# Binding an exposed strand edge of phosphoribosylformylglycinamidine synthase

An exposed β-strand offers backbone hydrogen bonds, but a partner can claim them only by displacing water and holding its own chain in register. It must also accommodate the charged and nonpolar side chains on either side. A 76-residue minibinder faces this problem on phosphoribosylformylglycinamidine synthase from a Chloroflexota bacterium, whose sequence here may represent a single domain. Every structure and every effect on binding described below is computed rather than measured.

Target sequence: MHRIEVFPKRYLPDTKGLGLVKEVIDLGITAVSDIRVVDIYWLDADLTSDELELICRGLLADPVTQEYQYDRDSRGGDGYHVI

Starting binder: SREAQIAFGRALIEARKAQGYDPEVLDEIADIFARNGAALSPPSIAYVYDKNGRVYEAPAERDYLIAFLRFVFENQ

The binder's strand 1 pairs with the target from Ser33 to Asp44. On one flank, binder helices 1 and 2 cover target Leu54, Ile55 and Leu59; on the other, helix 3 meets target Leu20, Val24, Leu27 and Ile29. Each design is built from and compared with the reference, the best design so far. Mutations always refer to the binder, as do residues not marked as the target's.

## The paired strand and its flanks

Design 1 carries V55I, and predicted affinity is essentially unchanged. Val55 on strand 2 rests against target Tyr80, whereas isoleucine only grazes target Arg75, suggesting that the tyrosine contact is dispensable.

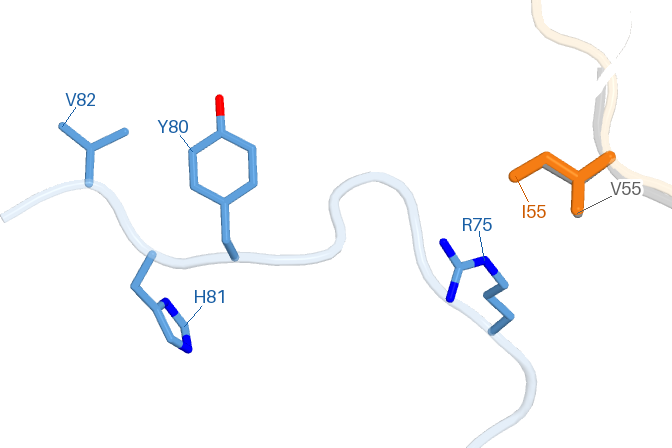
V55I, with the old side chain in gray, the new one in orange, and target Arg75, Tyr80, His81 and Val82 in blue. In every panel, a dashed line is a polar contact in that particular model; only those that persist from model to model count as bonds in the text.

Design 2 combines Y21D, V48I and K51R, with little effect on predicted affinity. Aspartate gives up the contacts of loop residue Tyr21 with target Gly58 and Pro63. Ile48 still meets target Val32 and Ile35, and Arg51 keeps the bonds to the backbone of target Thr30 and Ala31. Elsewhere, Tyr47 loses its bond to target Arg3, while Pro42 and Pro43 gain contact with target Tyr41 and Trp42, so losses and gains may cancel.

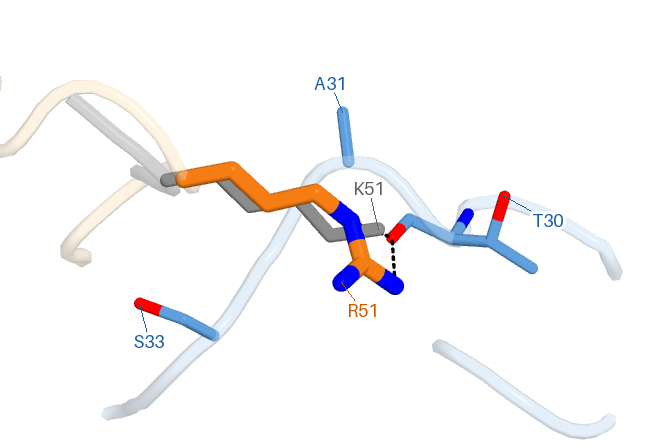
K51R beside target Thr30, Ala31 and Ser33.

With P42K in design 3, predicted affinity rises. Pro42 on strand 1 only brushes target Ile40; lysine lies along target Tyr41 and Asp39 and forms a salt bridge with the latter. Neighboring Pro43 also gains contact with target Trp42. The benefit plausibly comes from the added side-chain contact and from removing proline, which suits β-strands poorly. This design becomes the reference.

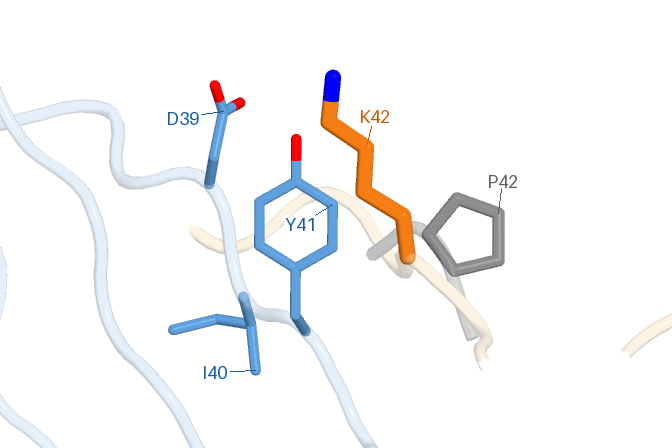
P42K with target Asp39, Ile40 and Tyr41.

Design 4 introduces L12E, I45M and F71P, and predicted affinity holds level. Glu12 on helix 1 largely withdraws from target Leu59, while Arg16 gains a hydrogen bond to target Tyr41. Met45 stays against target Ile40 but loses the backbone bond to target Val38. Position 71 has no lasting target contact either way, although proline there could strain helix 3.

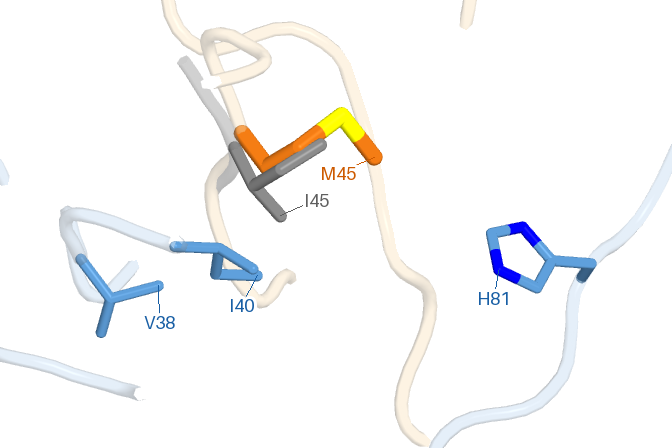
I45M near target Val38, Ile40 and His81.

R70Y, in design 5, leaves predicted affinity about where it was. Arg70 on helix 3 scarcely reaches the target, whereas tyrosine bonds to the backbone of target Leu27 and leans on target Ile29. These added contacts bring no evident benefit.

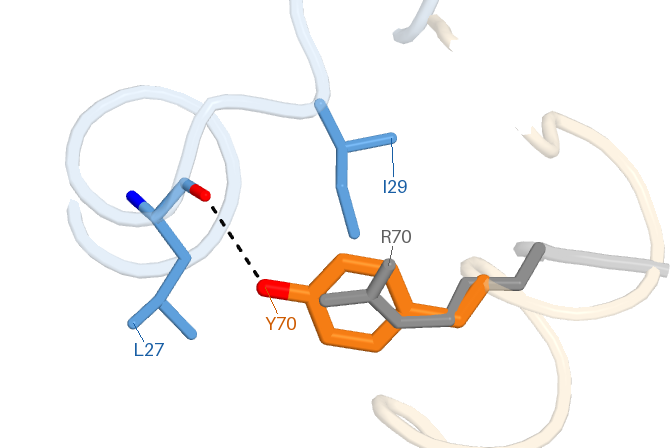
R70Y beside target Leu27 and Ile29.

Design 6 joins E28S and Y47A to R70Y, and predicted affinity stays similar. Tyr70 repeats its contacts, while Ser28 on helix 2 mostly releases target Leu54. Ala47 loses the tyrosine's hydrogen bonds to target Arg3 and Glu5 and its contact with target Val38, yet retains backbone pairing with target Arg36. That pairing may matter more than the side chain, unless Tyr70 compensates.

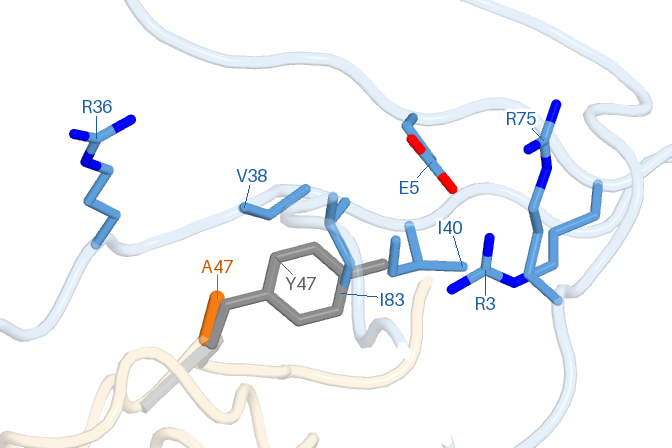
Y47A among target residues including Arg3, Glu5, Arg36 and Val38.

## The charged rim and the surface under helix 3

Design 7 carries R35Y, A39E and K42I, and predicted affinity falls. Tyr35 on helix 2 loses the salt bridge to target Glu51, and Ile42 loses the one to target Asp39 while still touching target Tyr41. Glu39 keeps its backbone bond to target Asp44 but brings a like charge close, and the bridge from Arg2 to that aspartate disappears. Poorer charge complementarity is a likely cause, though no mutation is isolated.

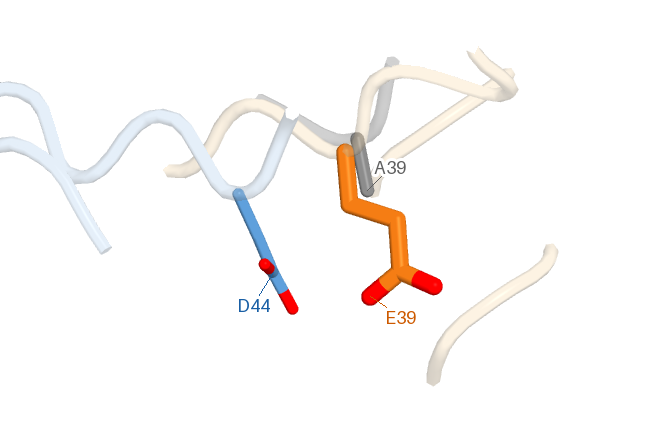
A39E next to target Asp44.

Y56I, E57Q and R70L together make no clear difference to predicted affinity in design 8. On strand 2, position 56 loses a marginal contact with target Tyr80, and Gln57 settles against target His81. Leu70 meets target Ile29 as Leu69 leaves it, which looks like an even exchange.

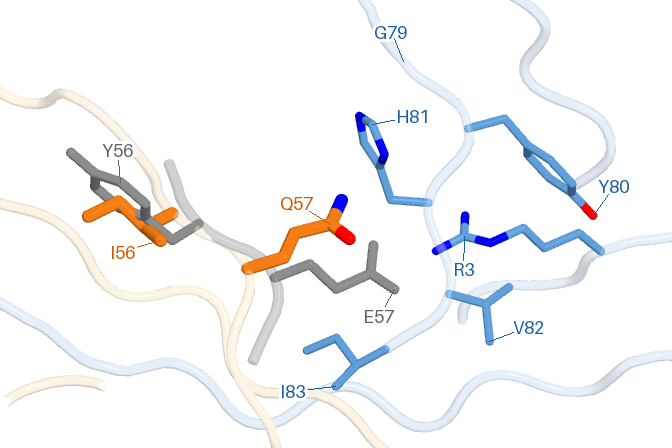
E57Q and Y56I with target Arg3 and the target stretch from Gly79 to Ile83.

Design 9 makes the mutation A46H, and predicted affinity is steady. Histidine reaches from strand 1 to target Leu20, Ile35 and Val37, much farther than alanine. However, Arg62 and Leu69 on helix 3 lose close contact with target Glu23 and Val32, respectively, possibly offsetting the gain.

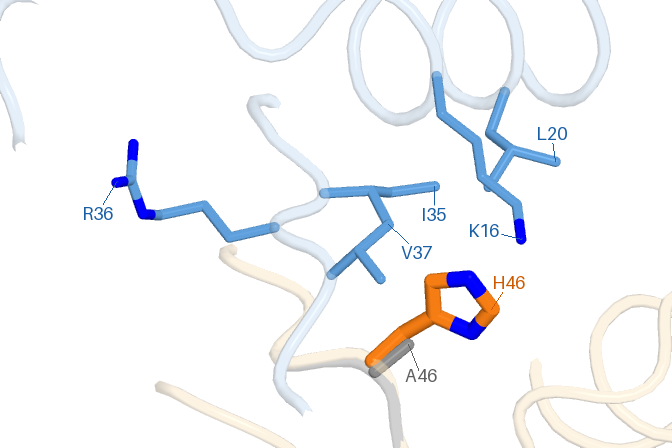
A46H among target residues including Leu20, Ile35 and Val37.

After R62K in design 10, predicted affinity hardly moves. Lysine preserves the salt bridge to target Glu23 and adds contact with target Leu20, so either cation appears to serve.

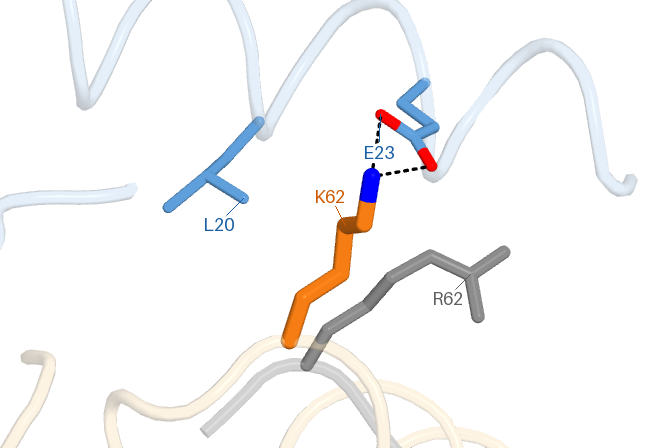
R62K with target Leu20 and Glu23.

## Along strand 1 and beyond it

Design 11 introduces P43I, and predicted affinity rises. In the reference, Pro43 touches target Ile40 and Trp42 without a backbone hydrogen bond. Isoleucine gives up the tryptophan contact but both touches target Ile40 and bonds to its backbone. Unlike proline, it has an amide hydrogen to donate and a β-branched shape that favors strands, which probably improves the pairing. The reference now carries P42K and P43I.

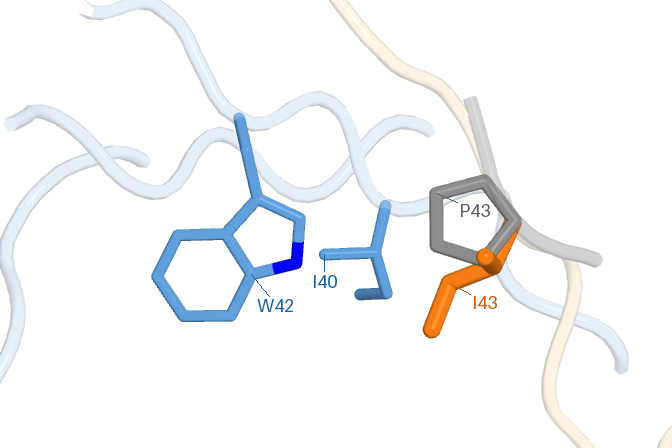
P43I beside target Ile40 and Trp42.

K42R in design 12 yields much the same predicted affinity. Arginine abandons the salt bridge to target Asp39 but remains against target Tyr41 and hydrogen-bonds to it. The bridge therefore seems replaceable.

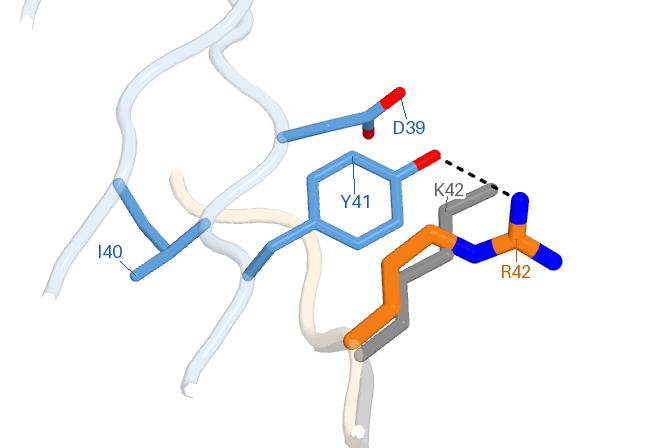
K42R with target Asp39, Ile40 and Tyr41.

Design 13 combines K42Q, V48A and R62Y without appreciably shifting predicted affinity. Gln42 keeps only the contact with target Tyr41, Ala48 retreats from target Val32 and Ile35, and Tyr62 replaces the salt bridge to target Glu23 with a hydrogen bond. Tyr47 also loses its bond to target Glu5. The contacts do not explain why these losses are tolerated.

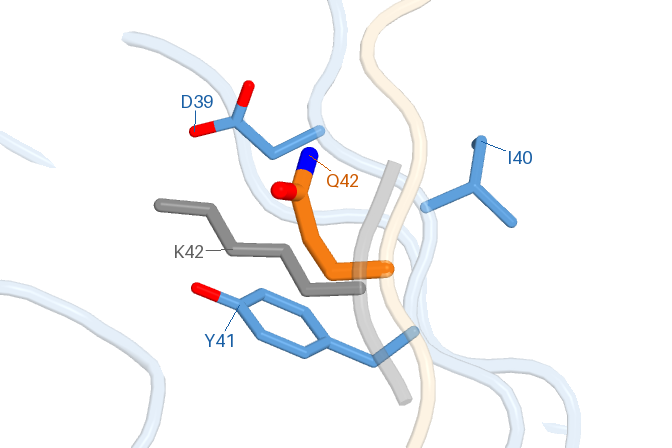
K42Q near target Asp39, Ile40 and Tyr41.

With N36D, I43P and Y49F in design 14, predicted affinity falls. Position 36 remains at the fringe near target Asp46, and Phe49 reproduces the tyrosine's contacts with target Ser33, Asp34 and Arg36. Restoring Pro43 removes the backbone bond to target Ile40, and Ser44 loses its bond to target Asp39. Design 11 makes proline the likeliest cause, though the other mutations may contribute.

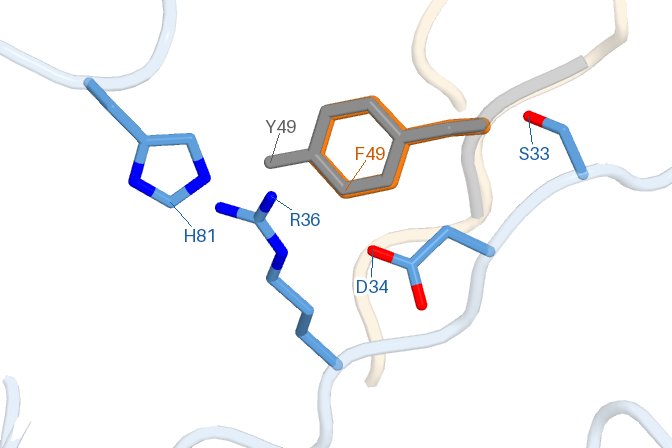
Y49F with target Ser33, Asp34, Arg36 and His81.

Design 15 carries V72M, and predicted affinity is effectively unaltered. Neither side chain at this helix 3 position makes sustained contact with the target.

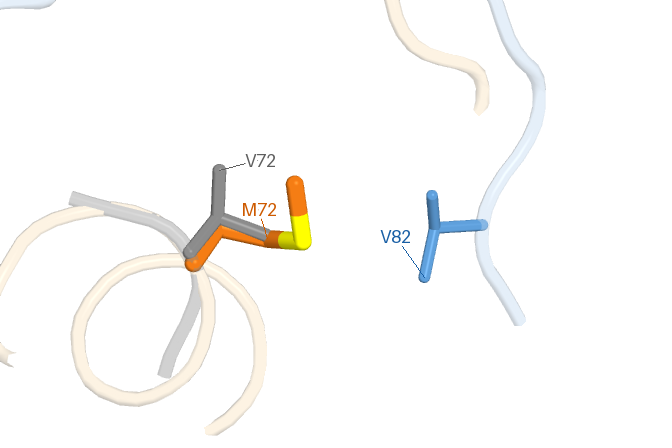
V72M shown with target Val82.

## The loop after helix 1 and the strand side chains

Design 16 brings together Y21W, Y49R and E57A, and predicted affinity rises. Tyr21 touches only target Pro63 in the reference, whereas tryptophan spreads across target Gly58, Leu59, Ala61, Asp62 and Pro63. Arg49 keeps the backbone bonds but no longer lies against target Asp34 and Arg36. Ala57 sheds faint contacts with target His81 and Val82, and Tyr47 loses its bond to target Glu5. Burial of the broad indole ring is a plausible explanation, but no design separates it from the other mutations. All three enter the reference.

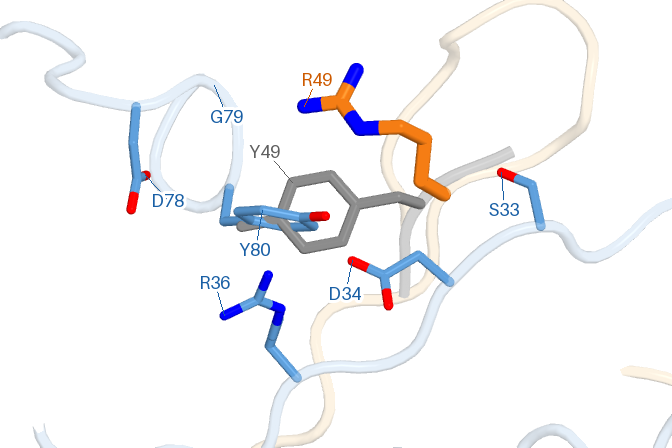
Y49R among target residues including Ser33, Asp34, Arg36 and Asp78.

K42Y leaves predicted affinity level in design 17. Tyrosine covers target Asp39 and Tyr41 as lysine does, without the salt bridge. Together with the arginine and glutamine variants, this suggests that position 42 does not need a positive charge.

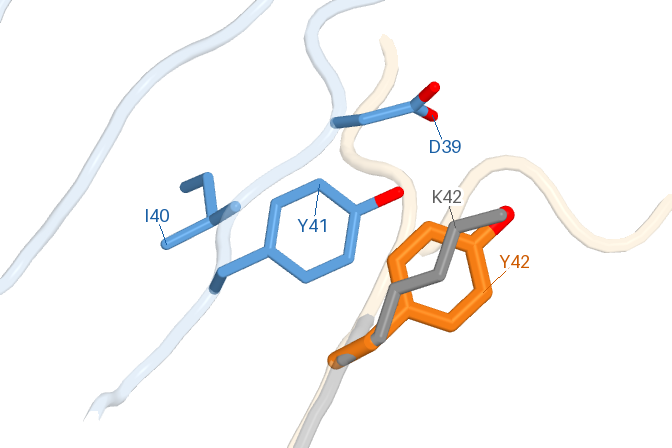
K42Y beside target Asp39, Ile40 and Tyr41.

In design 18, R2I, A46Y and A60S bring a fall in predicted affinity. Ile2 on helix 1 loses the salt bridge to target Asp44, and loop residue Ser60 loses a glancing contact with target Val37. Tyr46 extends to target Lys16, Leu20, Ile35 and Val37, while Arg62 loosens against target Glu23. Histidine is tolerated at position 46 with similar contacts, so the lost bridge or tyrosine's greater bulk may be responsible.

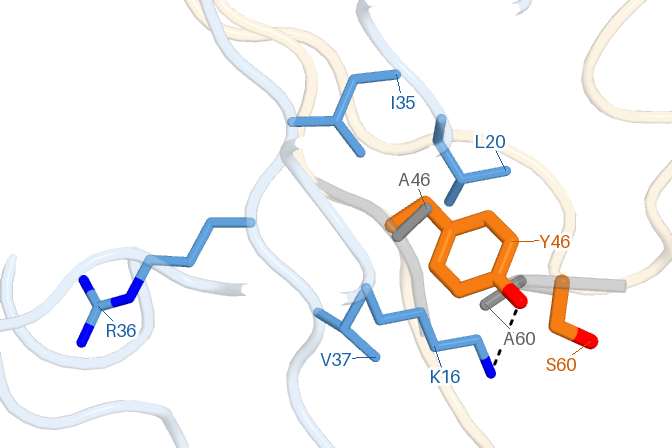
A46Y and A60S with target Lys16, Leu20, Ile35, Arg36 and Val37.

Design 19 makes the mutation V48L, and predicted affinity falls. Leucine still meets target Val32 and Ile35, but the following residues lose contacts: Asp50 its bond to target Ser33, and Lys51 its bond to target Thr30 and its close fit against target Ala31. Since isoleucine and alanine are tolerated in combined designs, leucine's branching farther from the backbone may be what disturbs the end of the strand.

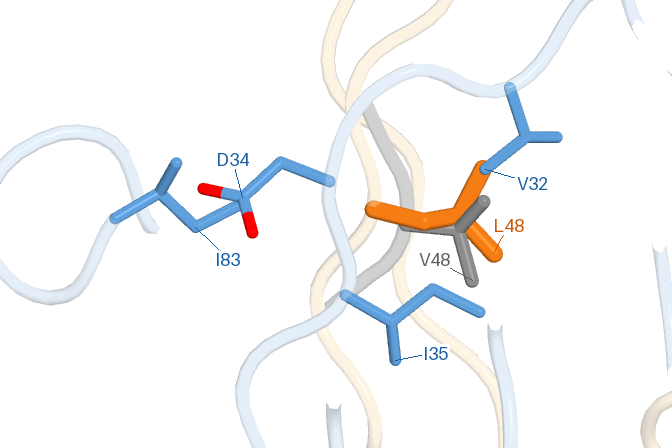
V48L near target Val32, Asp34, Ile35 and Ile83.

## The whole interface

Design 16 is the best overall. It carries Y21W, P42K, P43I, Y49R and E57A, its predicted affinity is far above that of the starting binder, and its interface is modelled with confidence.

Final binder: SREAQIAFGRALIEARKAQGWDPEVLDEIADIFARNGAALSKISIAYVRDKNGRVYAAPAERDYLIAFLRFVFENQ

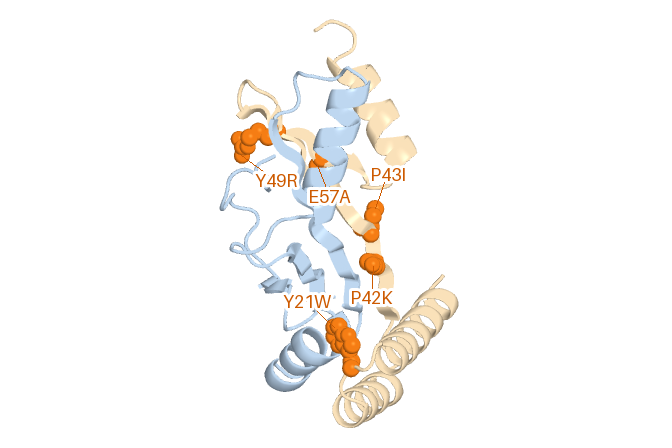
The final complex, with the target in pale blue, the binder in pale orange, and side chains that differ from the start as orange spheres.

The predictions favor a binder whose residues 39 to 51 follow the target's exposed edge with well-formed backbone pairing. Position 43 is best served by a strand-forming residue such as isoleucine against target Ile40. Position 42 accepts several side chains that reach target Tyr41, including lysine, arginine and tyrosine, while valine suits position 48.

On the flanks, the favored design covers the target helix bearing Leu59 with nonpolar residues such as Ile29 and Phe33, and lays Trp21 over the adjoining loop, although tryptophan's benefit is seen only in combination. Leu65, Ile66, Leu69 and Phe73 cover the opposite nonpolar patch. Arg2 and Arg35 appear worth keeping opposite target Asp44 and Glu51, again on evidence from combined mutations.

The predictions disfavor proline at positions 42 and 43, leucine at 48, and probably an acidic residue at 39. Extra contacts from positions 46 and 70 bring no predicted gain on their own.